# Minibinder design against a Kurthia nucleoside deaminase

The target was a nucleoside deaminase from Kurthia.

Target sequence: MTKEQWMQKTIELAYENTVNGGKPFGAIIVKDDAIVAVGVNEVLETHDPTAHAELLAIRRATEKLQTTDLSDCQLYASGEPCPMCMGAIYWANFRDVYYAYSSEEEEQAGLGTSHVYAQLALPREEREIQLQHVERQAETNDAFALWIEKQQ

Starting minibinder: DKSRIRVENAYIFEPDTPKVARVTVKRKGGKIIEYSYKRNGEEISLEEFLELLNEAIEEAKEKGHELELEMFEEIEELVEETEEEEEEQ

Here is the predicted structure of the unmutated complex.
Amino acid sequence: MTKEQWMQKTIELAYENTVNGGKPFGAIIVKDDAIVAVGVNEVLETHDPTAHAELLAIRRATEKLQTTDLSDCQLYASGEPCPMCMGAIYWANFRDVYYAYSSEEEEQAGLGTSHVYAQLALPREEREIQLQHVERQAETNDAFALWIEKQQ
Amino acid sequence: DKSRIRVENAYIFEPDTPKVARVTVKRKGGKIIEYSYKRNGEEISLEEFLELLNEAIEEAKEKGHELELEMFEEIEELVEETEEEEEEQ
């Protein structure tokens, strides 16, 4: 199947999801010309702000393949991925990621995430969300020290 | 959580078209409270859905697509749950 044909199926997922009252996003993960996993945006029906099509497809693919490494797969996303989904894409080691609707098209439909990309590109002190550090108490067991010890 | 509705969606793609069929199951407290079968967003019967599923299974067998066959097995299990729920009503 061609990239164009896989994307047609992915867009049809997004369309069907919209007919059913969901946000217009679908994703397909392919390995060796076979579908490994499918996702659609489920944010509205589940009230889970992280239930993006790409993220759900990645979780399902890694569970099915019993690996965190999807470098031998291709991801088809109907829309250009948001920062959260791009993070998941990097953590899964994808080499081939395809999209159809641009971030500009998403913005014009009221579905854009360019504001999050812009915030993450700023130095931390300039972001709207300020992280506040809390000092660790000396008597607290050190989870990182244990992790490091176990790697030896 | 007994108070939260969980949604499970599974999809069948038609071999030569972009069309998609969908089974949706909604659960509350682990119990099915709603289910539907759709093709391109329009409701279809269980019988129609199973015909599409069987066609997709036969194609996957012809192409040797083991991962797709595993996906279709999961869909069959999901459909079996809806059949059991239908019999209880």

All structures described here, and all gains, losses and neutral effects, were computed rather than measured.

## The first strand and second helix of the binder

The first mutant made the change Y11→K in the binder's first strand, where the tyrosine lay against target L13, V38 and V40. Carrying it, the binder was predicted to bind far worse than the starting design, which remained the template for further changes. The mutant could not be placed reliably on the target, probably because a charged lysine was a poor substitute for a ring among these hydrophobic side chains.

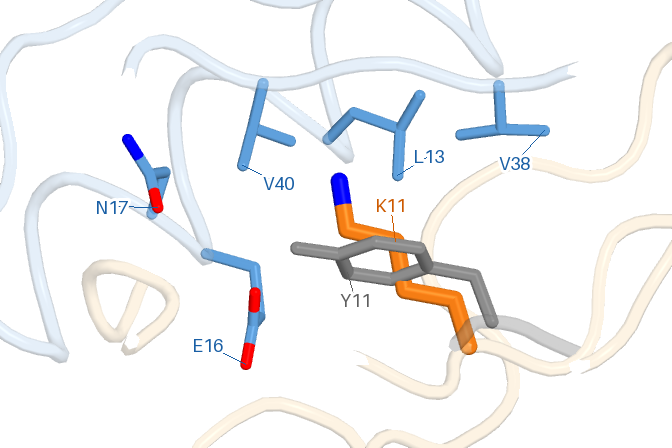
Y11→K laid onto the template's pose, with the old side chain in gray, the new one in orange and target L13, E16, N17, V38 and V40 in blue. The close-ups each come from a single predicted structure, whose polar contacts are dashed; a bond that most other predictions lack is treated as absent in the text.

In the binder's second helix, E74→Q took the charge off a residue that only grazed target K64. The change was neutral for predicted binding and was not kept. The glutamine had no stable target contact, and binder V20 lost its packing with target E12. So peripheral a charge apparently contributed little.

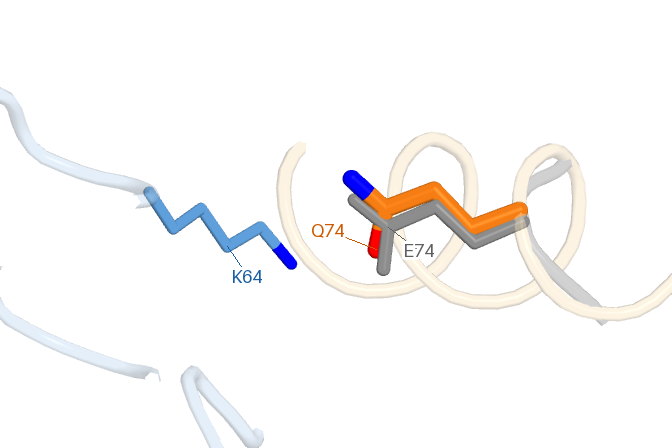
E74→Q, shown with target K64.

The next mutant paired R4→K with E68→F. The loop arginine had hydrogen-bonded to the backbone of target T46, while the second-helix glutamate had rested on target A34 and I35 and hydrogen-bonded to the I35 backbone. With this pair, the binder ended up far worse in predicted binding, and the template stood. No dependable binding mode emerged. Phenylalanine's inability to make the glutamate's hydrogen bond may have mattered, but the two changes were not separated.

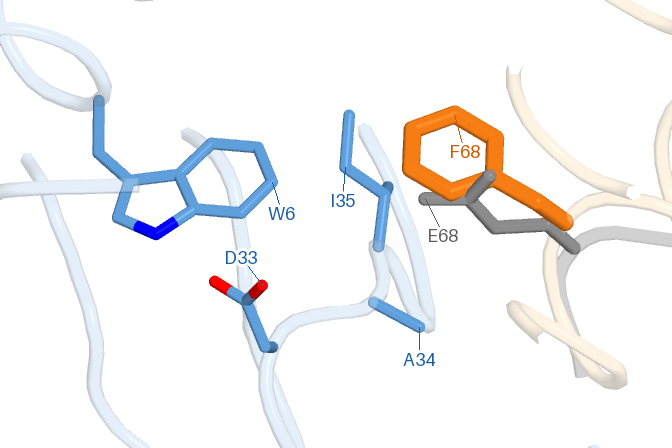
E68→F, shown with target W6, D33, A34 and I35.

L67→Y and M71→E came together in the second helix, where the leucine had touched target L65 and the methionine target I35. This mutant seemed, by prediction, to bind more strongly than the template, and it became the new one. Binder Y67 reached target K31 and V36 as well as L65, and binder E71 formed a salt bridge with target K64. The ring's wider coverage and the new charge pairing could each have contributed.

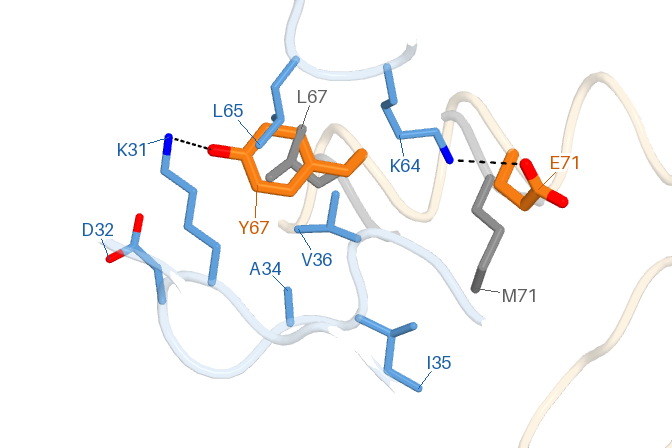
L67→Y and M71→E, shown with target residues including K31, I35, V36, K64 and L65.

E71→L then put a hydrophobic side chain in place of the glutamate paired with target K64. With the leucine, the binder was impaired in predicted binding, so E71 stayed. Binder L71 only brushed the lysine, which paired with binder E74 instead. This suggested that the salt bridge from position 71 was useful in itself, and that one from a turn further along the helix could not make up for it.

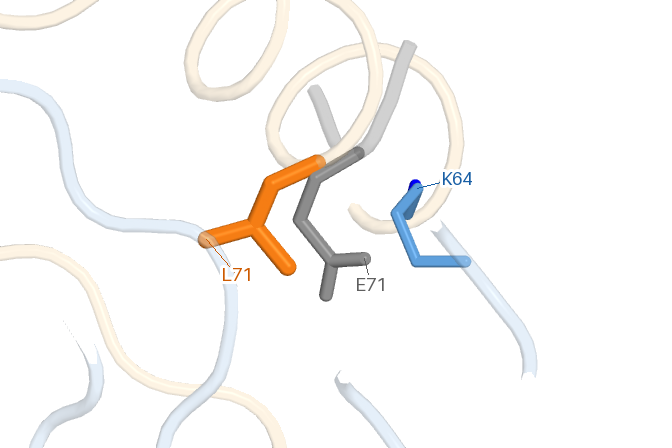
E71→L, shown with target K64.

F13→Y was combined with E68→M. The first-strand phenylalanine had sat among target K9, L13, I28, I35 and V38, and the glutamate had touched target A34 and I35 while bonding to the latter's backbone. The changes hurt predicted binding badly and were dropped. The mutant's position on the target was uncertain. A hydroxyl in a largely hydrophobic site, the loss of the backbone hydrogen bond, or both could have been responsible.

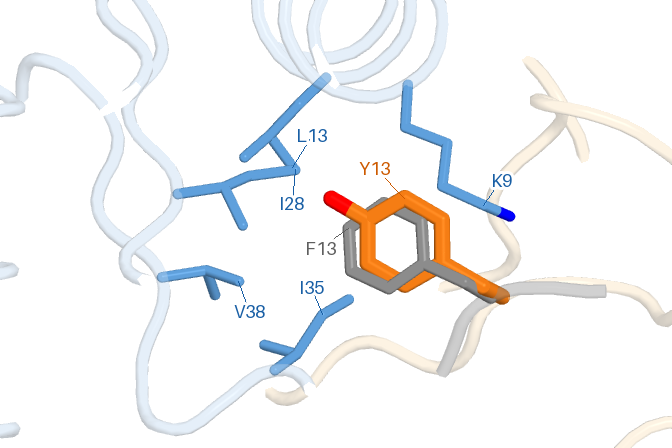
F13→Y, shown with target K9, L13, I28, I35 and V38.

## Along the target's N-terminal helix

V20→P altered a residue of the binder's second strand that lay against target L13 and E16. With proline there, the binder ended up with better predicted binding, and the change was carried forward. P20 kept those neighbors and added target E12, which also formed a salt bridge with binder K19. Further off, binder V7 gained contact with target T46 and binder N9 a hydrogen bond to target E42, though some other contacts lapsed. Proline restricts the backbone and may have held the strand in a shape that suited the target helix.

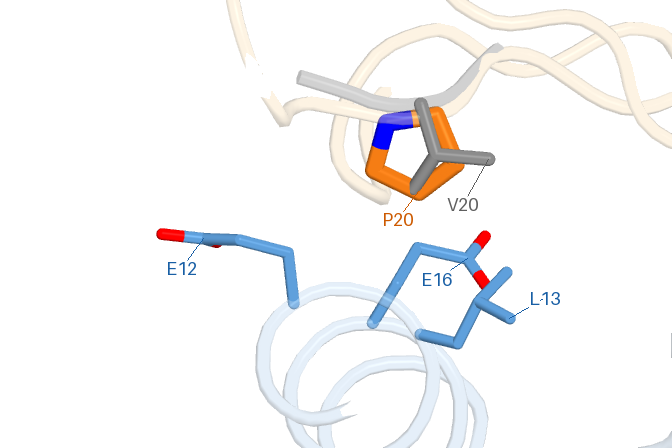
V20→P, shown with target E12, L13 and E16.

P20→G removed that ring from target E12, L13 and E16, while G41→D added a side chain at a loop position that skimmed target E16, V19 and N20. The mutant appeared in the predictions to bind far less strongly than the template and was set aside. It found no convincing pose. Glycine may have cost both packing and rigidity, and the aspartate may have been repelled by target E16, but neither effect was isolated.

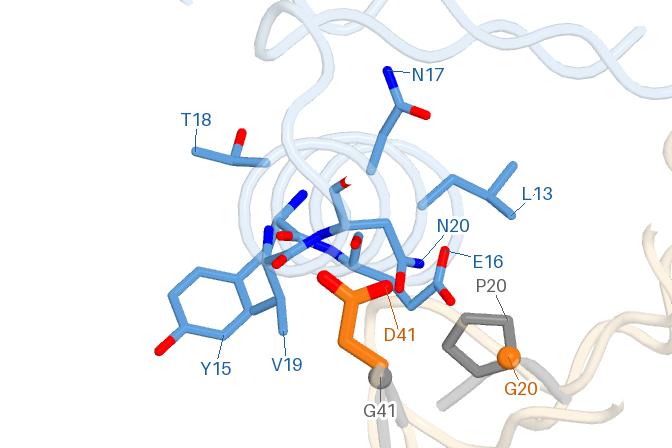
P20→G and G41→D laid onto the template's pose, with target residues including L13, E16, V19 and N20.

In the same binder loop, N40→G removed a side chain that made only glancing contact with target E12 and E16. Carrying this change, the binder was predicted to bind worse, and the asparagine was retained. The glycine still grazed target E16, but binder K19 lost its salt bridge to target E12 and binder E68 its packing against target I35. The asparagine's own contacts did not explain the result; a looser loop was one possibility.

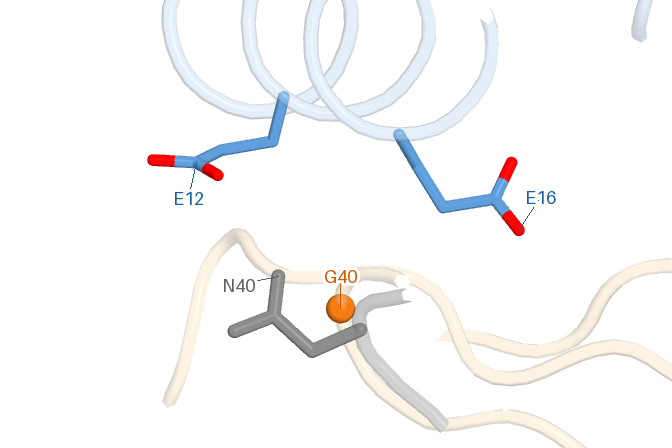
N40→G, shown with target E12 and E16.

P18→L and A21→S both fell in the second strand. The proline had touched target Q8, K9 and E12, while the alanine had no consistent target partner. The pair helped predicted binding, and both entered the template. Binder L18 spread over target M1, Q5, Q8 and K9, whereas S21 stayed out of steady contact. Binder R22 gained a hydrogen bond to target N17, although binder T17 lost its bond to target K9 and binder K19 its salt bridge. Leucine's longer reach was a plausible reason for the gain, but a role for the serine could not be excluded.

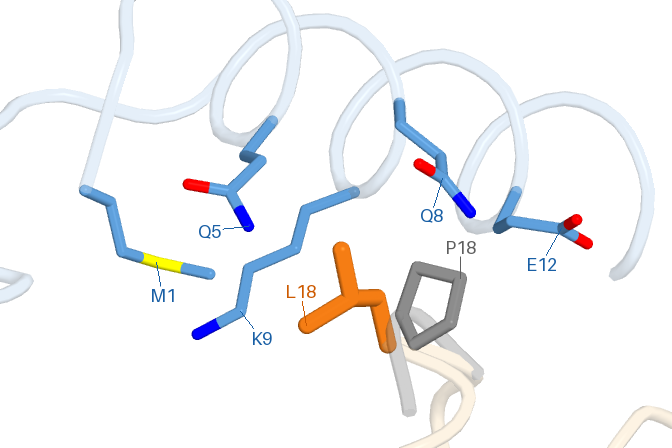
P18→L, shown with target M1, Q5, Q8, K9 and E12.

K19→P, at a second-strand residue resting on target E12, was tried with E71→S, at the helix residue paired with target K64. As for this combination, predicted binding ended up far worse, and neither change was kept. No reliable complex was obtained. Serine could not sustain the salt bridge, and a proline directly before binder P20 may have distorted the strand, though the share of each remained unknown.

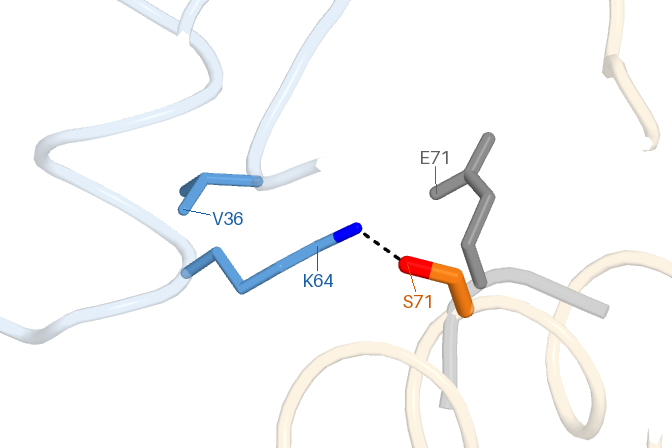
E71→S, shown with target V36 and K64.

## The target's strands and the region around T46

R4→H changed the binder loop residue that by now only brushed target T46. The mutant seemed to bind about as strongly as the template in the predictions and was not adopted. The histidine made no lasting target contact, while binder Y67 regained contact with target V36. Position 4 appeared to carry little of the interface in this template.

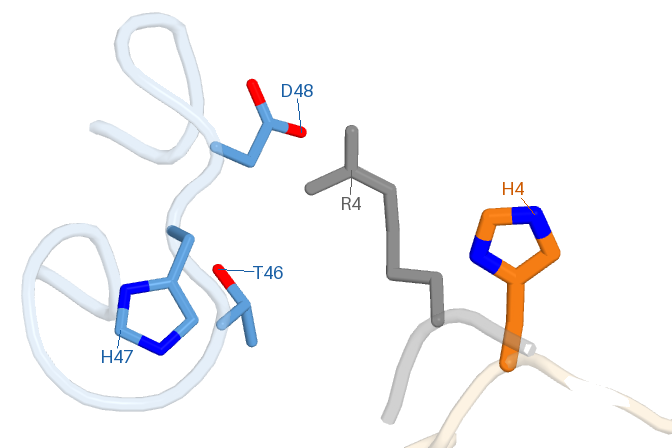
R4→H, shown with target T46, H47 and D48.

Y11→F removed the hydroxyl from the first-strand ring that covered target L13, V38 and V40. Carrying phenylalanine, the binder was improved in predicted binding and became the template. F11 touched the same target residues; elsewhere, binder Y67 gained packing with target V36 and binder K38 lost packing with target N20. The ring's unchanged partners did not account for the gain, but a wholly nonpolar ring may have been easier to bury on this hydrophobic patch.

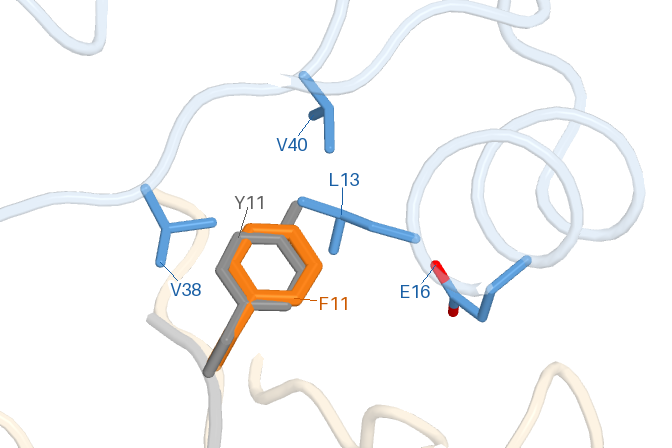
Y11→F, shown with target L13, E16, V38 and V40.

E68→I replaced, on its own this time, the second-helix glutamate that lay against target I35 and hydrogen-bonded to its backbone. The change hurt predicted binding and was discarded. Isoleucine kept the packing but not the hydrogen bond, and binder F13 lost contact with target V38. The likely lesson was that this target backbone needed a polar partner, which also fitted the earlier double mutants with phenylalanine or methionine at position 68.

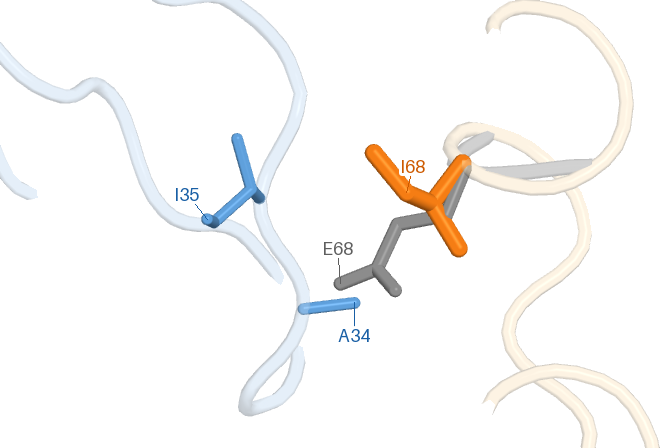
E68→I, shown with target A34 and I35.

## Polar contacts and the edges of the site

K19→R came with K38→N. The first lysine, in the second strand, had leaned on target E12, and the other, in the third strand, had hydrogen-bonded to target N20. With both changes, the binder was expected to bind about as well as before, and the template stayed as it was. Binder R19 added a salt bridge to its packing with target E12, while binder N38 only skimmed target E16 and N20. A gain may have offset a loss, or neither may have mattered much.

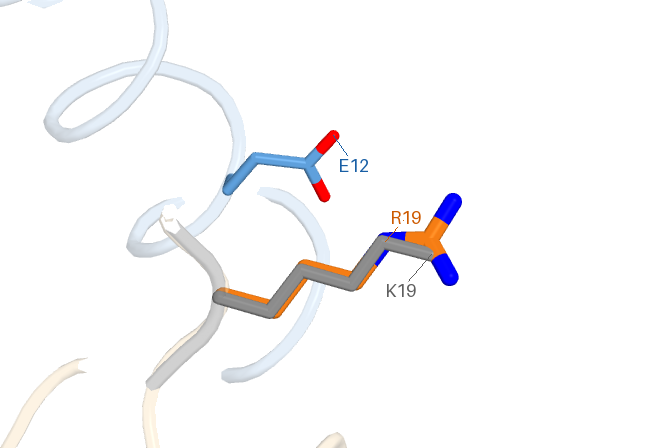
K19→R, shown with target E12.

R22→H shortened a second-strand side chain that had lain against target E16 and N20, with a salt bridge to E16 and a hydrogen bond to target N17. In the modelling, the mutant seemed to bind far less strongly than the template, so the arginine stayed. Histidine touched and hydrogen-bonded to target E16 alone. New bonds from the backbone of binder N40 and G41 to that glutamate evidently did not compensate, and binder F13 and L18 lost some packing. Arginine's length and positive charge were probably what let it engage this polar stretch so fully.

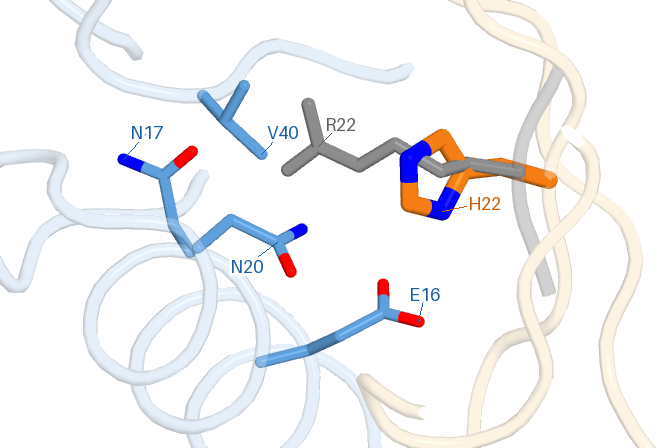
R22→H, shown with target E16, N17, N20 and V40.

N9→D was paired with L18→S. The first-strand asparagine had hydrogen-bonded to target E42, and the second-strand leucine had covered target M1, Q5, Q8 and K9. Carrying both changes, the binder was impaired in predicted binding, and neither went forward. Binder D9 put a negative charge near target E42 and E45, while binder S18 reached only target Q8 and K9. Repulsion and reduced packing were both reasonable explanations and could not be told apart.

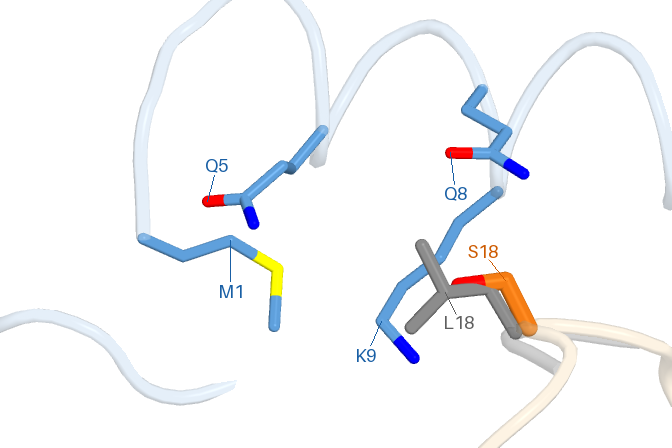
L18→S, shown with target M1, Q5, Q8 and K9.

H65→E changed a binder loop residue that rested on target A34. The change hurt predicted binding, and the histidine was kept. The glutamate found no steady partner on the target. Loss of the ring's packing was the simplest explanation, and the nearby acidic target residues D32 and D33 may also have disfavored another negative charge.

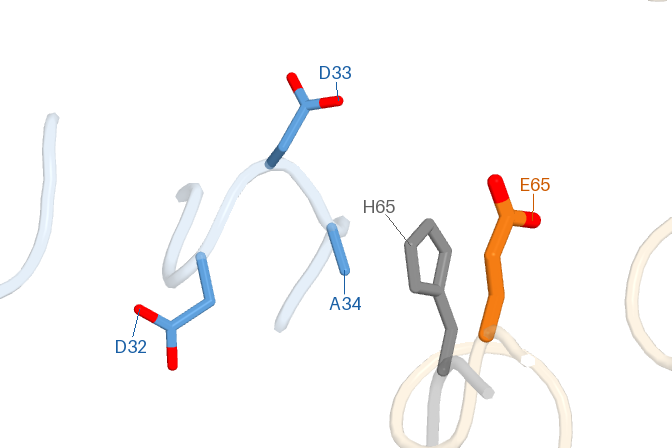
H65→E, shown with target D32, D33 and A34.

## The interface as a whole

The best design carried Y11→F, P18→L, V20→P, A21→S, L67→Y and M71→E. It was predicted to bind far better than the starting design, with a confidently modelled interface.

Final sequence: DKSRIRVENAFIFEPDTLKPSRVTVKRKGGKIIEYSYKRNGEEISLEEFLELLNEAIEEAKEKGHEYELEEFEEIEELVEETEEEEEEQ

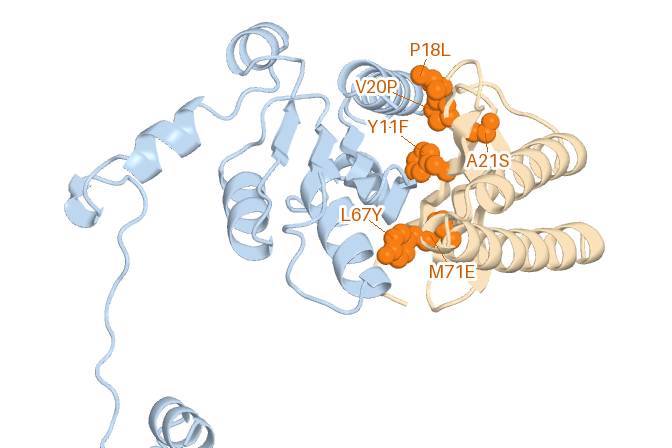
The whole final complex, with the target in pale blue, the binder in pale orange and the side chains that differ from the start as orange spheres.

The predictions favored a hydrophobic center, with phenylalanines at binder positions 11 and 13 together covering target L13, I28, I35, V38 and V40. Along the target's N-terminal helix, they favored proline at binder position 20 and arginine at 22, the latter engaging target E16, N17 and N20. Leucine at binder position 18 extended the packing to target M1 and Q5, although that position was only ever changed alongside another.

Around the binder's second helix, the preferred arrangement had histidine at 65 against target A34, a hydrogen-bond acceptor at 68 for the backbone of target I35, and a negative charge at 71 for target K64. Tyrosine at 67, against target V36 and L65, and neutral asparagine at 9 in the first strand, facing target E42, were supported only by paired changes. Binder positions 4 and 74 tolerated the single changes tried.

The predictions argued against lysine at binder position 11, histidine at 22, glycine at 40, an acid at 65, and hydrophobic replacements for the glutamates at 68 and 71. With less certainty, since each came in a double mutant, they also disfavored acids at 9 and 41, tyrosine at 13, serine at 18 or 71, proline at 19 and glycine at 20.